Side-chain replacements in a minibinder against a DinB family protein

The target was a DinB family protein from Bacillaceae: MNHYLFDQLEHVRGITLKVLERVNEEDADVVHDGFRNSIRWNVGHIYLVQEQLAFGPIGLSQHIPHDYSSLFSPGTSPKDWELEVPTLNELRGLLQEQPKRVKQQLSYRLDEEVTRPHTTKSGIHLETVAEFLSFSLFHEGIHMNTIVNYHKLNKYKQK

The starting minibinder had 86 residues: QDRSENRLELSAFSFMGFLAAMRAYNEFAEDNGDDPVDEDYLQRYVRYFRRRLRRFGGDIDDISFDSFSFSFSSDDDDDDFFDFSR

Here is the predicted structure of the unmutated complex.
């Protein structure tokens, strides 16, 4: 009954990965005037926040590589990066594996109430595994849309 | 907040994110000469979300898509979440 959610997550991730096939390393760190971040930041942010939404609320281990929280958390910016950043190829590998691990660990737990519920600033209560994963569709969608917009801006070379 | 209202709002956000991703990808695909999202697959997801929204008292036709990118731009701080690693 809940396989639809994993199909949706996998499909959206597949689209994110298809977009990344067209992004070059040299373009990944461009920050356009009036914007706060870059393609690489948004890609890392998608991965990081999915780990947090999928595994944090029920206390499962998160696969967050060293420094990812410092690089990609809400409120960070590539303008302030002082650490070596992962390549797009490294990020692609993580993004390819993540949906499998999410499905493997959570496919029989979707209705389970989490131990760390959350209420968003807009008042949405996230109390079950399925609710957090449903919210993650929204989250990846808006950041993938931004990646596409940045790619279009890079293509027109508006620096 | 009423549990049904919460489920309606969450379903609407999920649907908006899904549609935003699909629309962004189709524009990207057109610019690069790639195939767009499979229309039958997209229609299946739209029907799924329509049923889900109806279950919680909503209607897919009442959701405004014109303001989606404006209200939830990735340039916005999404500090709505906490780190759950602890």
């Amino acid at each position: 009954m809940n396989h639809y959610l994993f199909d949706q997550l996998e499909h959206v991730r597949g689209i994110t990965l298809k977009v990344l096939e067209r992004v070059n390393e040299e373009d990944a760190d461009v920050v356009h005037d009036g914007f706060r971040n870059s393609i690489r930041w948004n890609v890392g942010h998608i991965y990081l926040v999915q780990e947090q939404l999928a595994f944090g609320p029920i206390g499962l281990s998160q696969h967050i590589p060293h420094d990812y929280s410092s690089l990609f958390s809400p409120g960070t910016s590539p303008k302030d990066w002082e650490l070596e950043v992962p390549t797009l190829n490294e990020l692609r590998g993580l993004l390819q594996e993540q949906p499998k691990r999410v499905k493997q660990q959570l496919s029989y737990r979707l209705d389970e109430e989490v131990t760390r519920p959350h209420t968003t600033k807009s008042g949405i209560h996230l109390e079950t595994v399925a609710e957090f994963l449903s919210f993650s569709l929204f989250h990846e969608g808006i950041h993938m849309n931004t990646i596409v917009n940045y790619h279009k801006l890079n293509k027109y070379k508006q620096k | 907040q009423d549990r049904s209202e919460n489920r309606l709002e969450l379903s609407a956000f999920s649907f908006m994110g899904f549609l935003a991703a699909m629309r962004a990808y189709n524009e990207f695909a057109e610019d690069n000469g790639d195939d767009p999202v499979d229309e039958d697959y997209l229609q299946r997801y739209v029907r799924y979300f329509r049923r889900r929204l109806r279950r919680f008292g909503g209607d897919i036709d009442d959701i405004s898509f014109d303001s989606f990118s404006f209200s939830f731009s990735s340039d916005d701080d999404d500090d709505d979440f906490f780190d759950f690693s602890r």

None of these binders was made or assayed, so all structures and binding effects are predictions.

Design 1 made the replacements G17F and D79S in the starting binder, the first parent. G17, in helix 1, lay just within reach of target L137, F138 and G141, and D79 formed a salt bridge with target K121. Predicted binding was weaker, and no reliable complex emerged. A phenyl ring may not fit where the helices approach so closely, though losing the salt bridge could also have mattered.

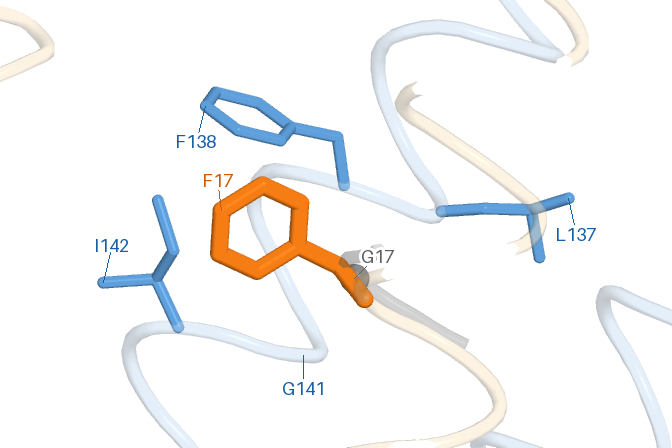
G17F beside target L137, F138 and G141, with the old side chain gray, the new one orange and target residues blue. Each close-up shows one of several predicted models, with close polar atoms joined by dashes; the discussion ignores those that don't recur across predictions.

Design 2 combined R3H, M22F, F28V and F84W. In helix 1, R3 paired with target E127, M22 touched target H11 and I15, and F28 lay against target V19, R22, V148 and H151. Loop residue F84 covered a target patch including Q52, P57 and F132. The set weakened predicted binding. The binder's placement was uncertain, so the cause could not be traced.

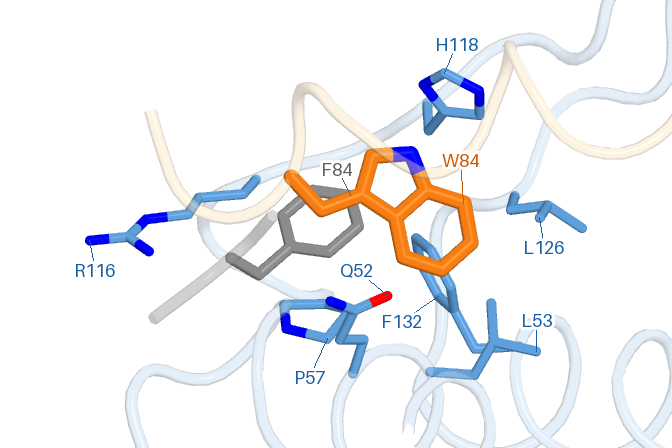
F84W with target Q52, P57, R116 and F132.

Design 3 carried Y41W and S85T. Y41, in helix 2, rested on target H11, while S85 had no lasting contact. Binding was predicted to be weaker, with no dependable pose. The larger indole may have fitted poorly beside target H11.

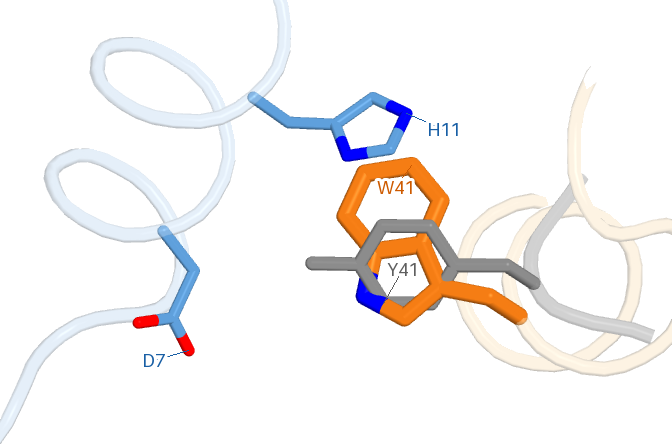
Y41W near target D7 and H11.

Design 4 paired E5Y, at a position without stable target contact, with Y48F, whose tyrosine leaned on target Y4. Predicted binding fell below the parent's, and the complex could not be modelled with confidence. The old contacts offered no clear explanation.

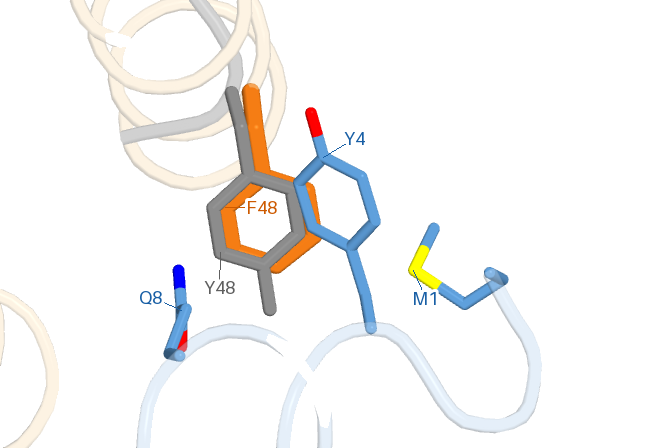
Y48F alongside target M1, Y4 and Q8.

Design 5 introduced Q1N, E9Q and G17I. Q1 grazed target H125, E9 touched target I124, and G17 faced target L137, F138 and G141. The result was weaker predicted binding and an unsettled pose. Both designs that enlarged G17 had lost ground, suggesting limited room there, although neither changed it alone.

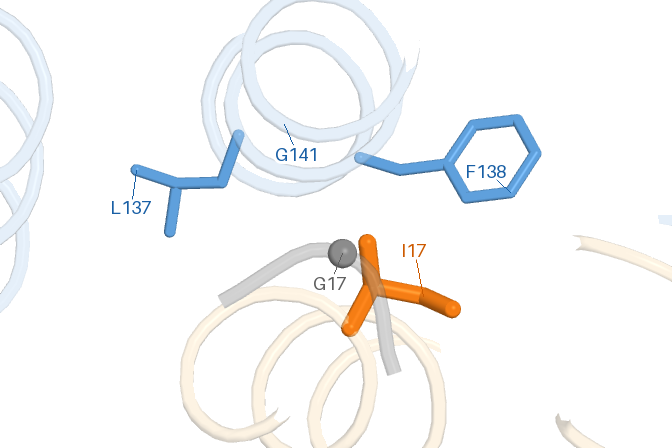
G17I facing target L137, F138 and G141.

Design 6 brought together A21P, F28I, D31L and F68Y. A21 lightly touched target V12, I15, G141 and M144, F28 occupied the target patch around V19 and V148, D31 skirted target K152 and K155, and F68 met target F138 and I142. Modelled binding weakened, leaving no trustworthy contacts to inspect. Proline may have disrupted helix 1, among other possible causes.

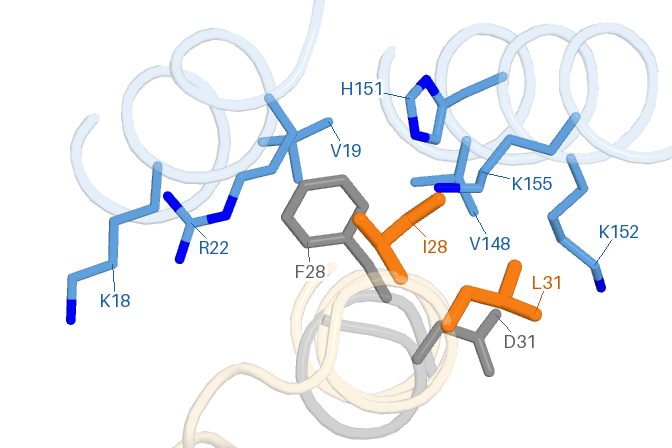
F28I and D31L with target V19, R22, V148, K152 and K155.

Design 7 contained R3A, A24E, F28Y and D34E. R3 and D34 formed salt bridges with target E127 and R22, respectively. A24 sat against target N145 and V148, beside the patch under binder F28. This binder was predicted to bind more weakly and had no well-defined position. Removing a charge pair or crowding the alanine site could have contributed.

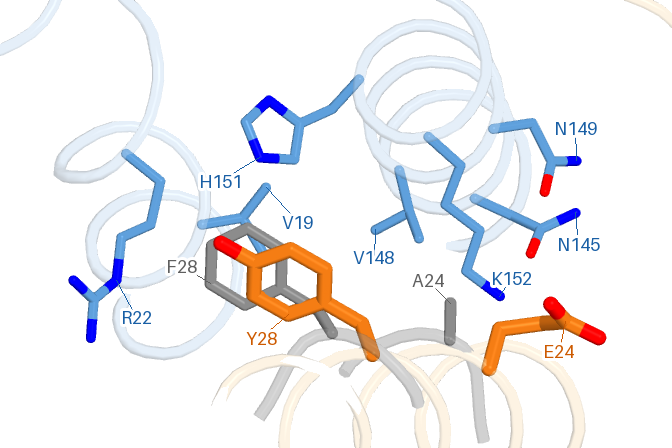
F28Y and A24E among target V19, R22, N145, V148 and H151.

Design 8 made two replacements, F13L and F84L. F13 had contacted target I124 and F138, and F84 target Q52, G56, P57, R116 and F132. Predicted binding was stronger, and this became the parent. L13 settled against target F135 and F138, L84 only brushed target Q52, and binder Y25 reached target V19. Leucine at 13 may fit the aromatic target surface more easily, but the two effects were not separated.

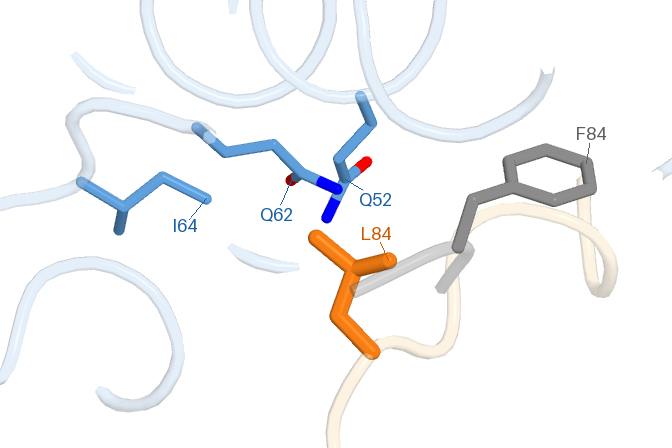
F84L near target Q52, Q62 and I64, with the old binder laid onto the new pose.

Design 9 added V37W and Y48L. Loop residue V37 scarcely reached target H11 and I15, and Y48 rested on target Y4. Against the new parent, predicted binding was weaker. W37 spread over target H11, G14, I15 and K18, but L48 left target Y4, and binder M22 lost target H11 and V12. The tryptophan may have gained its contacts at a neighbor's expense.

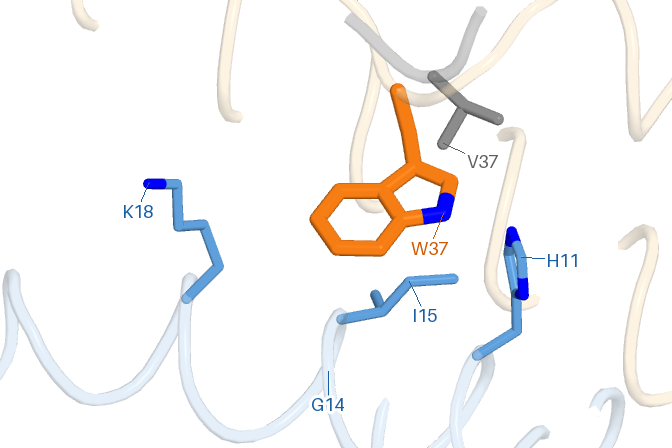
V37W with target H11, G14, I15 and K18.

Design 10 combined Y25K, F28D and D75W. Y25 lay along target I15, K18 and V19, F28 spanned target V19, R22, V148 and H151, and D75 had no regular partner. Binding weakened in the prediction. K25 kept only target I15, while D28 gained a salt bridge to target R22 but lost V148 and H151. W75 found target I142 and H143. The gains apparently did not repay the loss of broad aromatic packing.

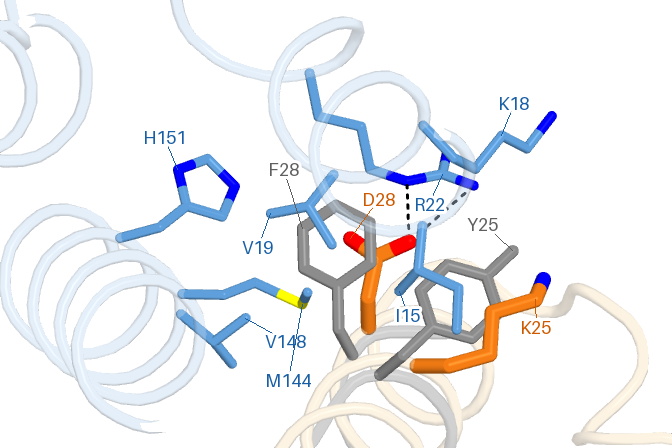
F28D and Y25K beside target I15, K18, V19, R22 and V148.

Design 11 carried A21K, F28W, D78W and D80W. A21 sat near target I15, G141 and M144, F28 covered the target patch around V19 and V148, and both helix 4 aspartates grazed target K121. Predicted binding was much weaker, with no credible pose. A lysine in a tight, largely nonpolar site was one plausible cause, and the bulk of the tryptophans another.

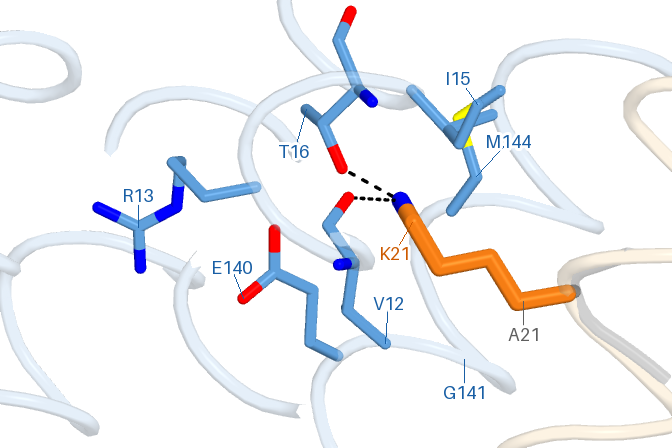
A21K amid target V12, I15, G141 and M144.

Design 12 introduced L13I, S14W, F70W and F82Y. L13 touched target F135 and F138, S14 target S134 and L137, F70 target F138 and I142, and F82 target V49. Far weaker binding was predicted, and the binder could not be placed reliably. Tryptophan may have been too large for the serine's site against the target helix.

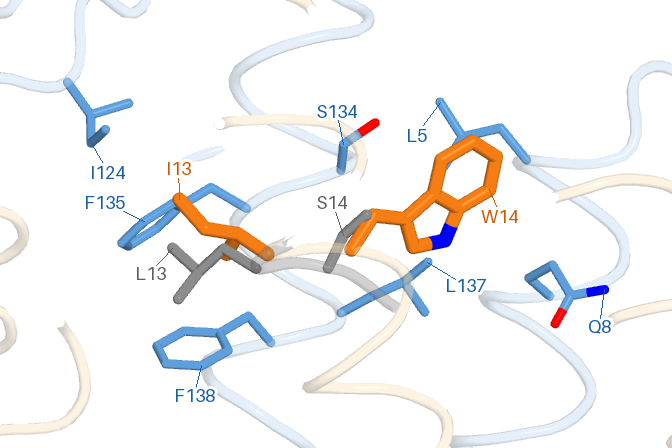
S14W and L13I with target S134, F135, L137 and F138.

Design 13 made Y45H, F56Y and F82Y. Y45, in helix 2, lay on target Q8, F56 had no persistent contact, and F82 touched target V49. Predicted binding was much stronger, and all three replacements passed into the parent. Binder H45 contacted target Y4 and Q8 and hydrogen-bonded to D7 and Q8, while neither new tyrosine held a steady contact. Binder Y41 and S14 gained hydrogen bonds to target D7 and the S134 backbone, respectively, though helix 1 lost some packing. The new polar network was the likeliest explanation, but Y45H was never tested alone.

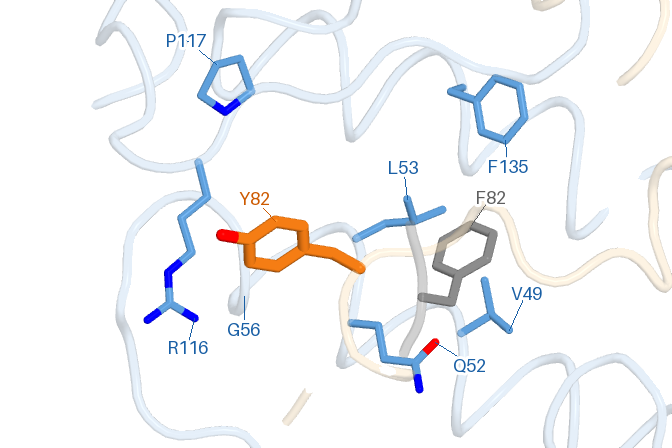
F82Y near target V49, Q52, L53 and F135.

Design 14 contained L10F, V37T, D76H and F81R. L10 nestled among target I124, L126, E131, S134 and F135, and F81 among target V49, L53, F135 and H139. V37 brushed target H11, and D76 had no stable partner. Predicted binding became far weaker, and no convincing complex formed. Overfilling the leucine site or putting a charge into the loop's hydrophobic patch could explain this.

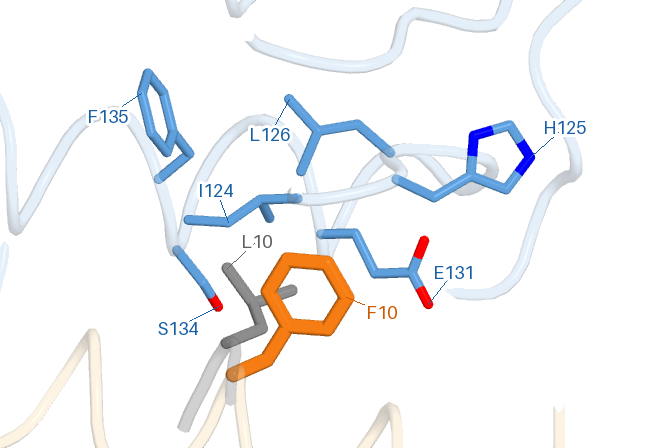
L10F among target I124, L126, E131, S134 and F135.

Design 15 combined Q1M, N32E, Y41F and F81I. Q1 lacked a lasting contact, N32 touched target R22 and hydrogen-bonded to K155, Y41 engaged target D7 and H11, and F81 lay on target V49, L53, F135 and H139. The combination strengthened predicted binding and became the parent. E32 formed salt bridges with target R22 and K155 and a hydrogen bond with H151. F41 rested on target D7 and H11, I81 traded target L53 for P74, and M1 skimmed target G123 to H125. Binder H45 lost its hydrogen bond to target D7. Matching an acid to the basic patch probably helped, though its share was not isolated.

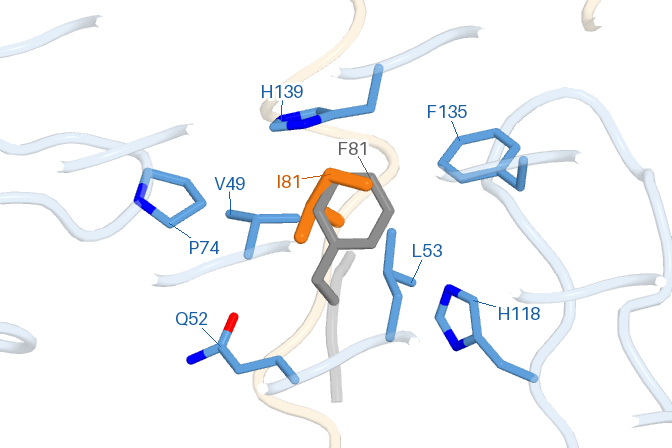
F81I with target V49, L53, P74, F135 and H139.

Design 16 carried N6W, F41Y, H45F and F72I. N6 hydrogen-bonded to the backbone of target H125, F41 touched target D7 and H11, binder H45 engaged target Y4 and Q8, and F72 grazed target F138. Binding was predicted to be much weaker. W6 lay on target I124 and H125, Y41 on target H11, F45 on target Q8 and I72 on target I142. The hydrogen bonds from positions 6 and 45 were gone, suggesting that aromatic bulk was a poor substitute for them.

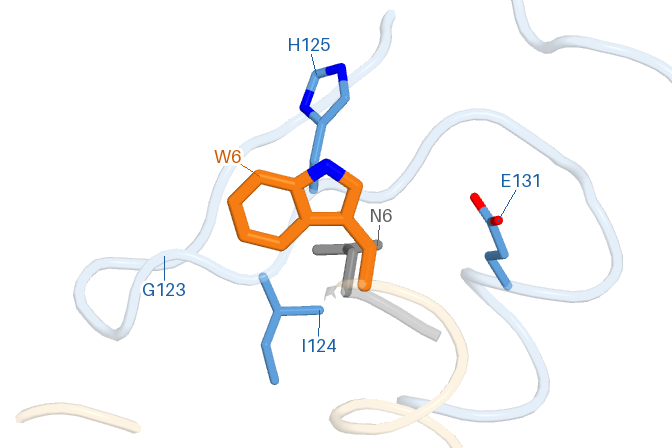
N6W beside target G123, I124, H125 and E131.

The best overall was design 15, which carried Q1M, F13L, N32E, Y41F, Y45H, F56Y, F81I, F82Y and F84L and had far stronger predicted binding than the start: MDRSENRLELSALSFMGFLAAMRAYNEFAEDEGDDPVDEDFLQRHVRYFRRRLRRYGGDIDDISFDSFSFSFSSDDDDDDIYDLSR

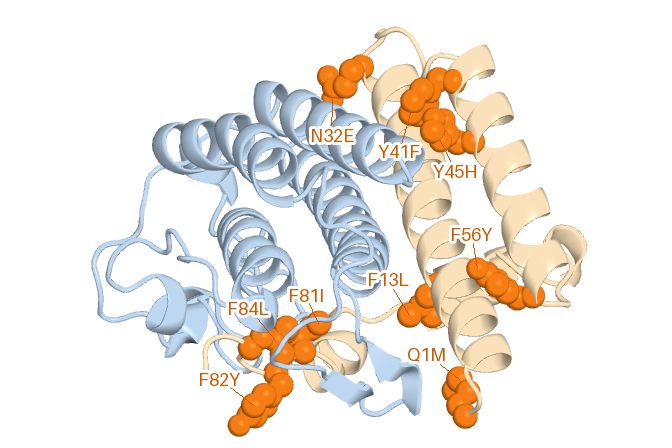
The final complex, with the target pale blue, the binder pale orange and side chains that differ from the start as orange spheres.

For this target, the predictions favored an interface built on binder helix 1, with leucines at 10 and 13 around target F135 and aromatic Y25 and F28 across target I15, V19 and V148. Charges were matched at the edges, with binder R3 facing target E127 and E131, and binder E27, E32 and D34 facing target R22, K152 and K155. Hydrogen-bonding side chains at binder 6 and 45 suited the target H125 backbone and Q8, while binder F68, I81 and L84 covered further hydrophobic surface.

The predictions disfavored designs that enlarged binder positions 10, 14, 17, 21 or 24, removed the rings at 25, 28 or 48, or put a charge at 81. Every design changed several residues, so each of these preferences remained an inference.